# Fitting a nanobody to a MORN repeat surface

How can a binder cover exposed aromatic rings while also satisfying the charged and polar groups between them? That is the problem posed by this site on a MORN repeat variant from Flavobacteriaceae, formed mostly by strands that mix tyrosines and phenylalanines with lysines and glutamates. All the structures here are computed models, and every binding outcome is predicted from them rather than measured.

Target sequence: MSYKKALLLVLILFLIGCKSKPTNQTINKKKEGLWITESTIDRTKYKFVERYKNNIPVKTWKEFINDKLYKRETYKSDVCKVKYLHSNGKRQSKGITRLEVTTKESHWFYTGRWKFYSDEGKLIKTKNYKNGELLSEENIN

Starting nanobody: QLQLVESGGGLVQAGGSMRLSCAASRNVDHDTMGWHRQAPGKQRELVAKILLDSTEYADSVKGRFTISRDNTKNTVYLQMNSLKVEDTAVYYCAAYDLSLRSEYWGQGTQVTVSS

This is the structural model for those sequences.
Amino acid sequence: MSYKKALLLVLILFLIGCKSKPTNQTINKKKEGLWITESTIDRTKYKFVERYKNNIPVKTWKEFINDKLYKRETYKSDVCKVKYLHSNGKRQSKGITRLEVTTKESHWFYTGRWKFYSDEGKLIKTKNYKNGELLSEENIN
Amino acid sequence: QLQLVESGGGLVQAGGSMRLSCAASRNVDHDTMGWHRQAPGKQRELVAKILLDSTEYADSVKGRFTISRDNTKNTVYLQMNSLKVEDTAVYYCAAYDLSLRSEYWGQGTQVTVSS
């Protein structure tokens, strides 16, 4: 291997390292960019892929249970579109959460009409929420 | 904060059945719910857990115990059949809130299986 090829390999490795965006970073004590966290609880592996701008959830978040996609969230301002998946990857339920901010805390509430599907993709149930409270539930045959 | 309250424990003869209940203070449709137990002098162990359409059981209870839930009542159940003396323990309801990444535990209910 010529020294020119060896030098190029060293430069490529250096540039690859320098171009990597940091994960799990905090800027001015606020979460920023891509965050990846994992935990194992009772032999179940959980993985969370999140994105932040100034502590605020943004873009698409994903949660995995034993390496299978379990939940997808798409954040847009104070609204989040949520989809849960069956273990076979088909849609299990979907709905919306909305951010409510008080003087003490902020948190995301289930709101509106949530739809639930069989593992074959058939709509089987709806639930209506207001500020996290289940108001009604309807089975669909 | 999520509160969990167990009920249904007590004394039962070997070979008998018992049903434990765990009432949650909020909707738990998408939380990992489970039952753990701790026998005297032993570490707490998972008995059963349920998340969406998936259940998991400890080998020692497979075929005898069934975890289920009624999400209209925010309640999780453990049906225990063919009980053995070694099933004697304090049984705890637990929840893992995936959004907050926090575990929540009930106070426990005693199950005693007499021979």
């Amino acid at each position: 291997m010529s020294y020119k090829k060896a030098l190029l390999l060293v430069l490529i490795l250096f540039l690859i390292g320098c171009k990597s965006k940091p994960t799990n970073q905090t800027i001015n004590k606020k979460k920023e960019g891509l965050w990846i966290t994992e935990s194992t609880i009772d032999r179940t592996k959980y993985k969370f892929v999140e994105r932040y701008k100034n502590n605020i959830p943004v873009k698409t978040w994903k949660e995995f249970i034993n390496d299978k996609l379990y939940k997808r969230e798409t954040y847009k301002s104070d609204v989040c579109k949520v989809k849960y998946l069956h273990s076979n990857g088909k849609r299990q339920s979907k709905g919306i959460t909305r951010l409510e901010v008080t003087t003490k805390e902020s948190h995301w509430f289930y709101t509106g009409r949530w739809k639930f599907y069989s593992d074959e993709g058939k709509l089987i149930k709806t639930k209506n929420y207001k500020n996290g409270e289940l108001l009604s539930e309807e089975n669909i045959n | 904060q999520l509160q969990l309250v167990e009920s249904g424990g007590g004394l039962v003869q070997a070979g008998g059945s018992m049903r434990l209940s765990c009432a949650a203070s909020r909707n738990v449709d998408h939380d990992t719910m489970g039952w753990h137990r701790q026998a005297p002098g032993k570490q707490r162990e998972l008995v059963a857990k349920i998340l969406l359409d998936s259940t998991e059981y400890a080998d020692s209870v497979k075929g005898r115990f069934t975890i289920s839930r009624d999400n209209t009542k925010n309640t999780v159940y453990l049906q225990m059949n063919s009980l053995k003396v070694e099933d004697t323990a304090v049984y705890y309801c637990a929840a893992y809130d995936l959004s907050l990444r926090s575990e929540y535990w009930g106070q426990g209910t005693q199950v005693t299986v007499s021979s």

Numbering runs sequentially along each chain and follows no antibody scheme. Each trial mutates the reference, meaning the best design so far. CDR1, CDR2 and CDR3 are the nanobody's binding loops.

## Trial 1

What does Asp31Tyr+Leu52Phe do to the starting design?

Prediction: It ranks far worse. Binder Asp31 in CDR1 has no stable partner, while Leu52 in CDR2 rests against target Tyr70 and Gln92. The variant cannot be placed reliably on the target, so neither new ring can be singled out as the cause.

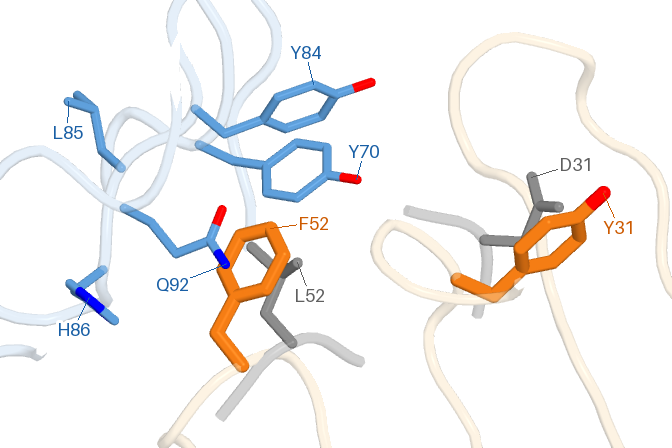
Asp31Tyr+Leu52Phe, with old side chains in gray, new ones in orange, and target residues including Tyr70, Tyr84 and Gln92 in blue. In every panel, a dashed line is a polar contact in that particular model; the text goes by what most predictions agree on, which may be fewer bonds.

## Trial 2

How does CDR2 respond to Leu51Met+Glu56Ala?

Prediction: Modelled binding is greatly reduced. Binder Leu51 lies against target Ile65 and Tyr70, and binder Glu56 only grazes target Asp42, Arg43 and Thr44. Flexible methionine may fit less well than branched leucine, but there is no dependable model of the variant to check this.

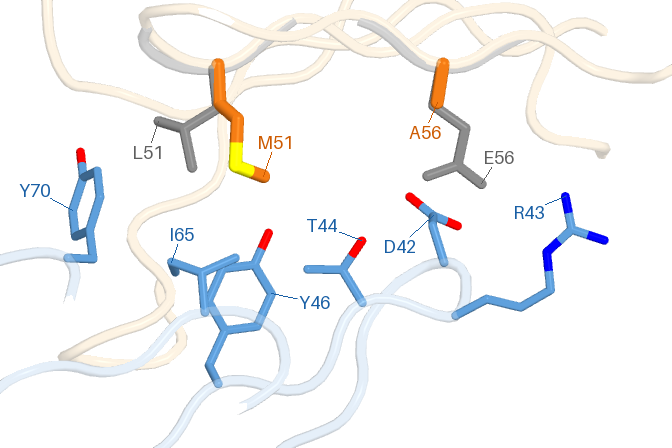
Leu51Met+Glu56Ala, overlaid on the reference pose near target Asp42, Thr44, Ile65 and Tyr70.

## Trial 3

What follows from Asp29Gln+His30Phe+Leu51Pro?

Prediction: A large predicted loss. In CDR1, Asp29 forms a salt bridge with target Lys127, while binder His30 nestles among target aromatics and hydrogen-bonds to target Ser93 and Tyr110. The mutations remove that charge and the polar ring, and proline may distort CDR2. Any of these could explain why no clear binding pose emerges.

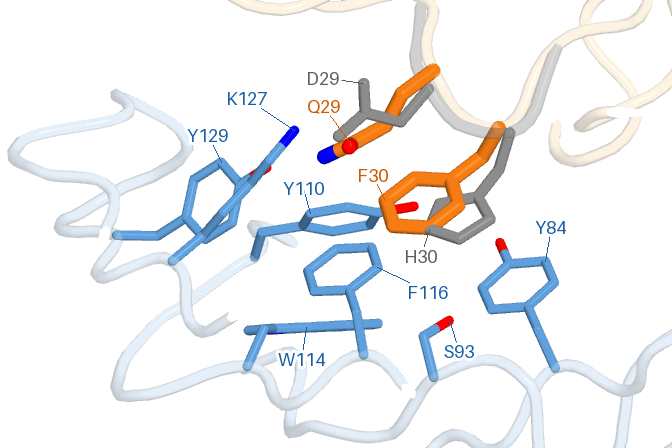
Asp29Gln+His30Phe, overlaid on the reference pose near target Ser93, Tyr110, Phe116 and Lys127.

## Trial 4

How does Leu98Val+Ser99Met fare in CDR3?

Prediction: It underperforms in silico. Binder Leu98 reaches target Tyr46, Ile65 and Tyr70, whereas the shorter valine meets Tyr46 and Phe48. Binder Ser99 hydrogen-bonds to target Lys71, which methionine merely brushes. Both the shorter reach and the missing bond may contribute.

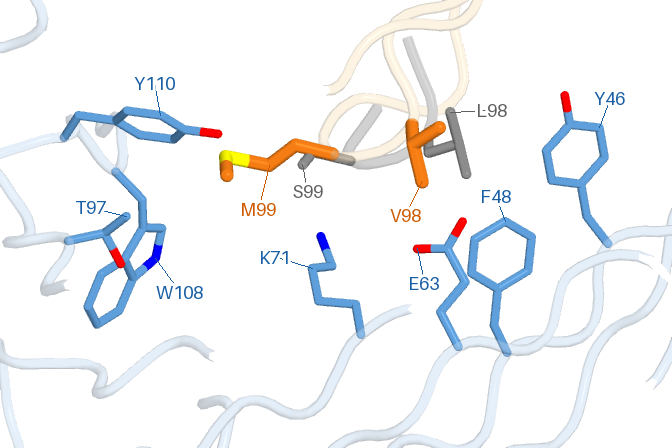
Leu98Val+Ser99Met beside target Tyr46, Phe48 and Lys71.

## Trial 5

Where does Leu51Thr+Leu52Phe+Leu98Phe rank?

Prediction: Worse than the reference. Each of these binder leucines touches target Tyr70. Shrinking one and enlarging the others may upset their shared fit around that ring, although the variant's placement is too uncertain to tell.

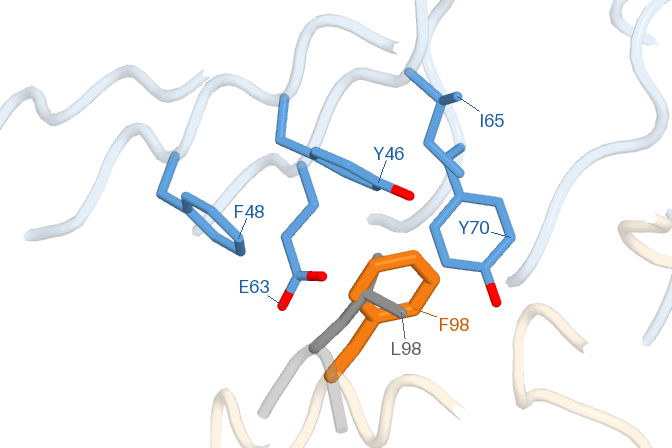
Leu98Phe with target Tyr46, Phe48, Ile65 and Tyr70.

## Trial 6

What happens when Asp53Ser+Ser54Asp moves a negative charge along CDR2?

Prediction: Computed binding improves, and this variant becomes the reference. Binder Asp53 gives up its hydrogen bond to target His86, and the serine replacing it finds no lasting partner. Binder Asp54, however, hydrogen-bonds to target Ser87, which Ser54 only skims. The carboxylate may be better placed against this target loop, though the two mutations are not tested separately.

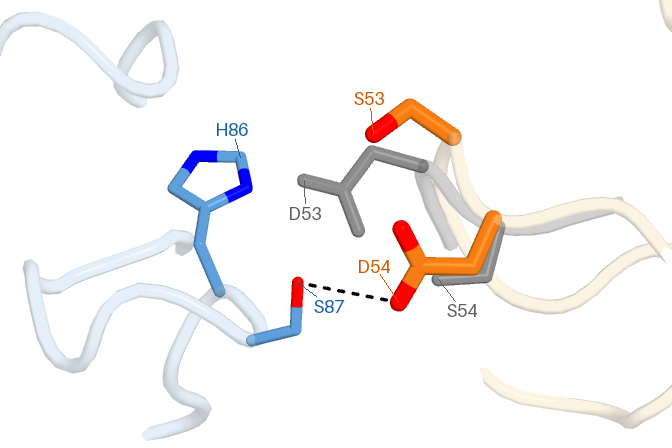
Asp53Ser+Ser54Asp beside target His86 and Ser87.

## Trial 7

What is the effect of Thr32Ile+Lys49Trp+Arg101Ser, spread across all three CDRs?

Prediction: The design ranks far worse. In the reference, binder Thr32 hydrogen-bonds to target Tyr46, and binder Lys49 to target Thr44 and the Asp42 backbone. Binder Arg101 bonds to target Thr37, lies on Phe48 and pairs with Glu50.

The variant sits differently, with its new isoleucine and tryptophan against target Ile41 and its serine unengaged. The lost polar bonds, being directional, plausibly help set the original orientation.

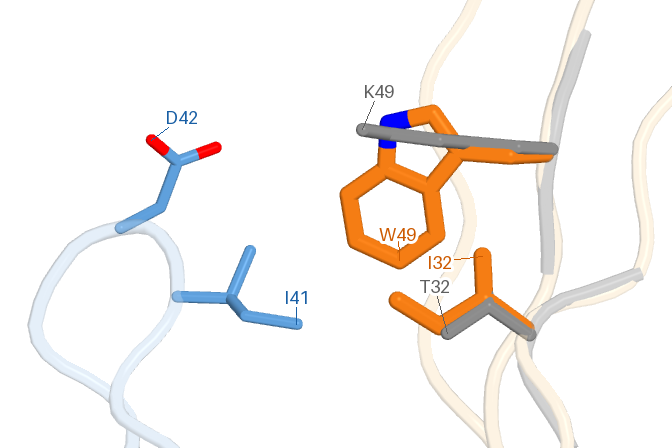
Thr32Ile+Lys49Trp near target Ile41 and Asp42, with the old binder overlaid on the new pose.

## Trial 8

How does Thr32Val+Glu56Asp+Ser99Asn compare?

Prediction: It brings a large predicted gain, and all three mutations are carried forward. Binder Val32 packs against target Tyr46, replacing threonine's hydrogen bond with a nonpolar contact. Binder Asp56 stays marginal, near target Asp42. Binder Asn99 hydrogen-bonds to target Lys71, which Ser99 hardly reaches in the outgoing reference. The longer amide may span that gap better, but its share of the gain is unknown.

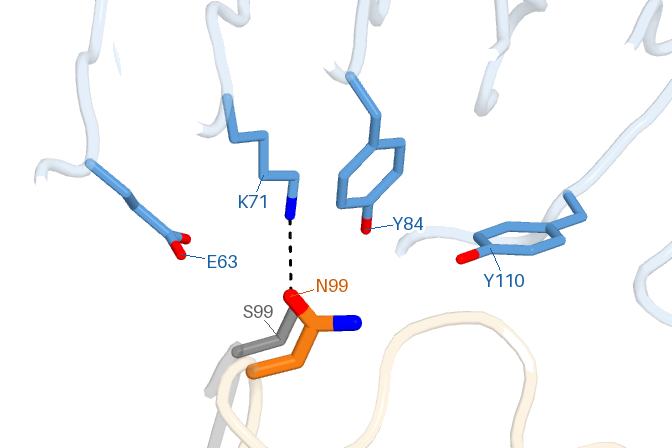
Ser99Asn with target Glu63, Lys71, Tyr84 and Tyr110.

## Trial 9

What comes of Leu52Phe+Glu103Arg?

Prediction: It outperforms the reference in silico and replaces it. Binder Phe52 keeps leucine's contacts with target Tyr70 and Gln92 and extends to Tyr84 and His86. In CDR3, Glu103 sits near the like charge of target Asp42, and arginine turns that repulsion into a salt bridge. CDR1 also gains packing against target Trp114 and Phe116.

Either mutation could help. Leu52Phe also appears in trials 1 and 5, so a losing combination need not rule out each of its members.

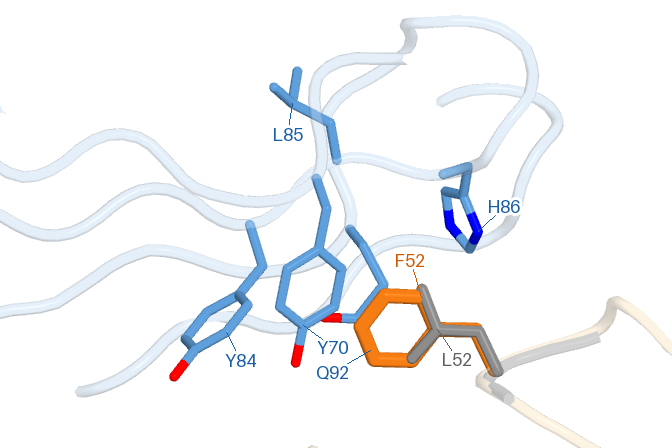
Leu52Phe among target Tyr70, Tyr84, His86 and Gln92.

## Trial 10

How do the rings introduced by Asp54Phe+Tyr96His+Leu98Phe perform?

Prediction: The variant ranks worse. Binder Phe54 trades the hydrogen bond to target Ser87 for broad packing that includes target Ile65 and Tyr70. In CDR3, Tyr96 covers target Ile41 and Tyr46, whereas histidine scarcely meets Ile41. Binder Phe98 gains target Ile41 but leaves Tyr70, with which binder His30 and Phe52 also lose interactions. New packing seems to come at the expense of existing contacts.

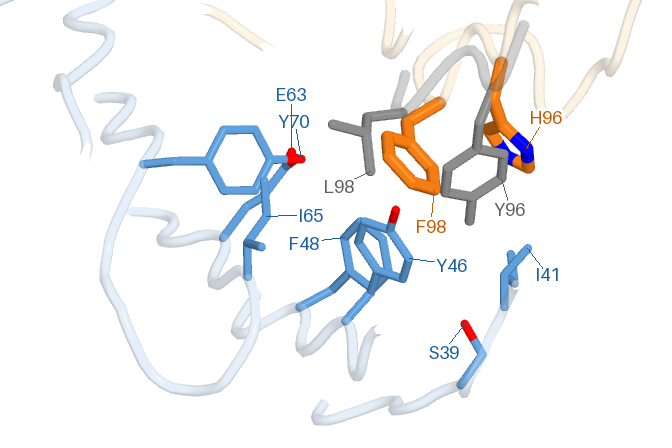
Tyr96His+Leu98Phe beside target Ile41, Tyr46, Phe48 and Tyr70.

## Trial 11

What does His30Ile+Lys49His+Tyr96Ile change?

Prediction: Expected binding falls sharply, and no convincing complex forms in the model. Isoleucine cannot reproduce binder His30's hydrogen bonds to target Gln92, Ser93 and Tyr110. Histidine has less reach than binder Lys49 toward target Thr44, and binder Ile96 offers no ring to target Tyr46. Several anchors may be weakened together.

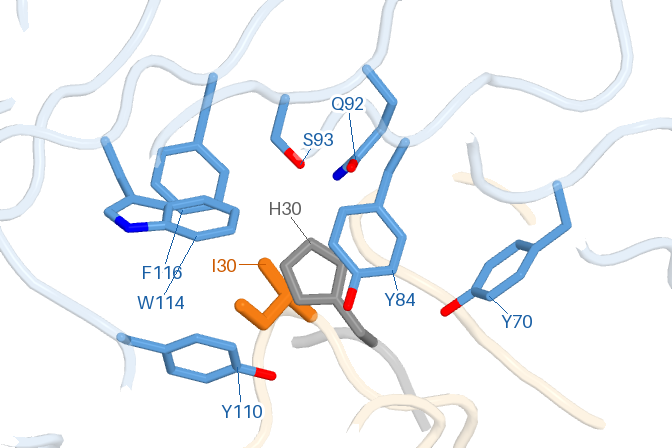
His30Ile with target Tyr84, Gln92, Ser93, Tyr110 and Trp114.

## Trial 12

How does CDR3 take Leu98Phe+Arg101Asn?

Prediction: It underperforms by a wide margin in silico. Binder Phe98 keeps target Tyr46 and Phe48 but exchanges Tyr70 for Ser39 and Ile41. Binder Asn101 only grazes target Ser39, giving up arginine's contacts with Thr37, Phe48 and Glu50. Binder Asn99 also loses its bond to target Lys71. As in trial 7, a short neutral residue probably cannot do arginine's combined job of packing and charge pairing.

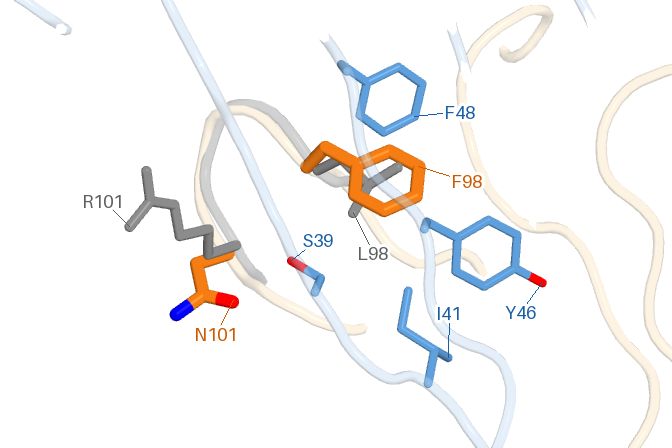
Leu98Phe+Arg101Asn near target Ser39, Ile41, Tyr46 and Phe48, with the old binder overlaid on the new pose.

## Trial 13

Where does Tyr96Gly+Asn99Glu leave the design?

Prediction: It ranks far below the reference. Glycine removes the binder ring covering target Ile41 and Tyr46 and may loosen CDR3. Glutamate could in principle pair with target Lys71, the partner of binder Asn99, but the modelled pose is too uncertain to show whether it does.

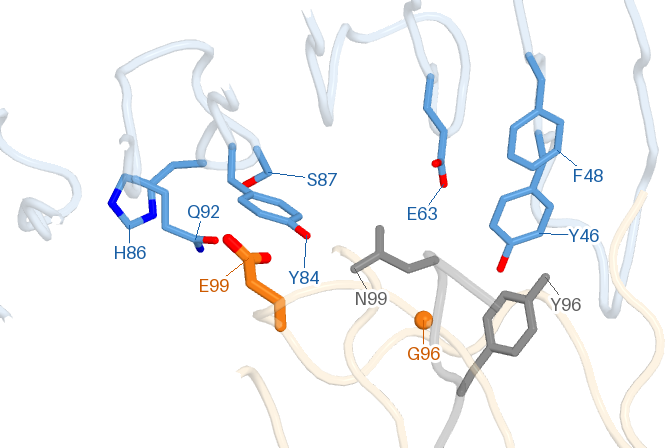
Tyr96Gly+Asn99Glu with target Tyr46, Phe48, Glu63 and Tyr84.

## Trial 14

What is the result of Asp29Lys+His30Phe in CDR1?

Prediction: The predicted loss is large, and the binder's position is unresolved. Lysine puts a positive charge where binder Asp29 pairs with target Lys127. Phenylalanine retains a ring at binder position 30 but lacks histidine's hydrogen-bonding nitrogens. Repulsion and unsatisfied polar partners are both plausible causes.

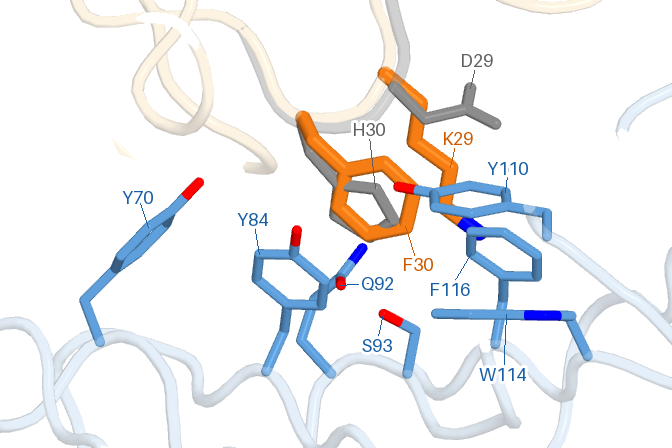
Asp29Lys+His30Phe, overlaid on the reference pose near target Gln92, Ser93, Tyr110 and Phe116.

## Trial 15

How does Asn27Arg+Tyr96Asn+Arg103Lys fare?

Prediction: Computed binding is much reduced, with no trustworthy pose. Binder Asn27 lies at the fringe of target Lys127 and Tyr129, where arginine could meet repulsion. Binder Asn96 lacks the ring that covers target Ile41 and Tyr46. Binder Lys103 keeps the charge suited to target Asp42, but its own effect is hidden by the other mutations.

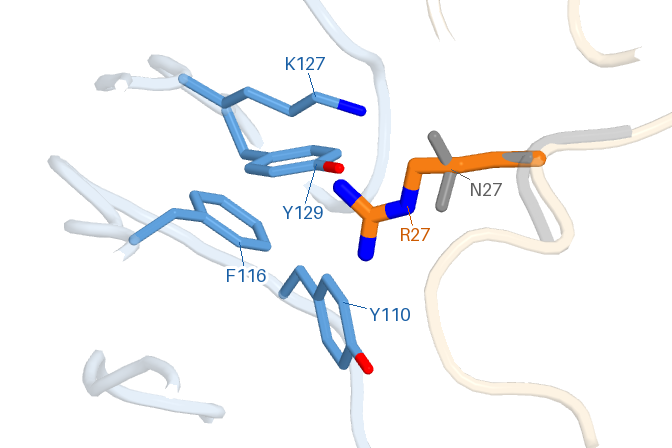
Asn27Arg, overlaid on the reference pose near target Tyr110, Phe116, Lys127 and Tyr129.

## The resulting design

The best design is the trial 9 variant, carrying Thr32Val+Leu52Phe+Asp53Ser+Ser54Asp+Glu56Asp+Ser99Asn+Glu103Arg. It ranks far better than the start, and its interface is modelled with confidence.

Final sequence: QLQLVESGGGLVQAGGSMRLSCAASRNVDHDVMGWHRQAPGKQRELVAKILFSDTDYADSVKGRFTISRDNTKNTVYLQMNSLKVEDTAVYYCAAYDLNLRSRYWGQGTQVTVSS

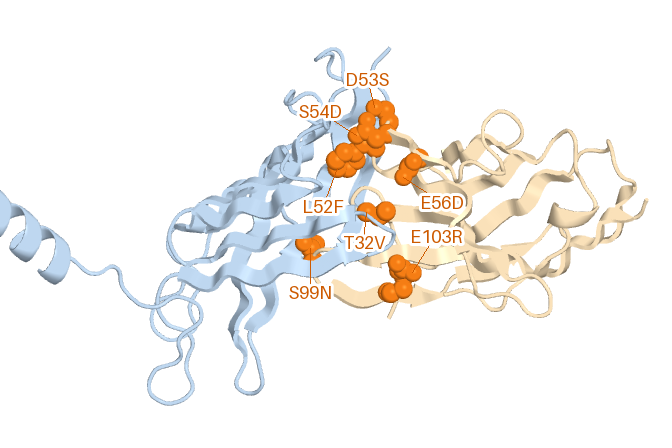
The whole final complex, with the target in pale blue, the binder in pale orange and the side chains that differ from the start as orange spheres.

## What this target wants from a binder

The predictions favor nonpolar packing supported by well-placed polar groups. Because every trial combines mutations, the preferences at single positions are inferences.

For packing, the models favor binder Leu51, Phe52 and Leu98 around target Tyr70, and binder Tyr96 over target Ile41 and Tyr46. Binder position 30 suits histidine, which can hydrogen-bond while lying among target Tyr84, Trp114 and Phe116.

For charge, they favor binder Asp29 opposite target Lys127, and binder Arg101 and Arg103 opposite target Glu50 and Asp42. Binder Lys49, Ser53, Asp54 and Asn99 add hydrogen bonds to target Thr44, Asp119, Ser87 and Lys71, respectively. Framework residues His36 and Leu46 of the binder also meet target Asp42, but are never varied.

The predictions disfavor combinations that replace binder His30, Leu51 or Tyr96, resize Leu98, or remove the existing charge at Asp29, Lys49 or Arg101. Extra aromatic bulk appears useful only where the surrounding contacts survive it.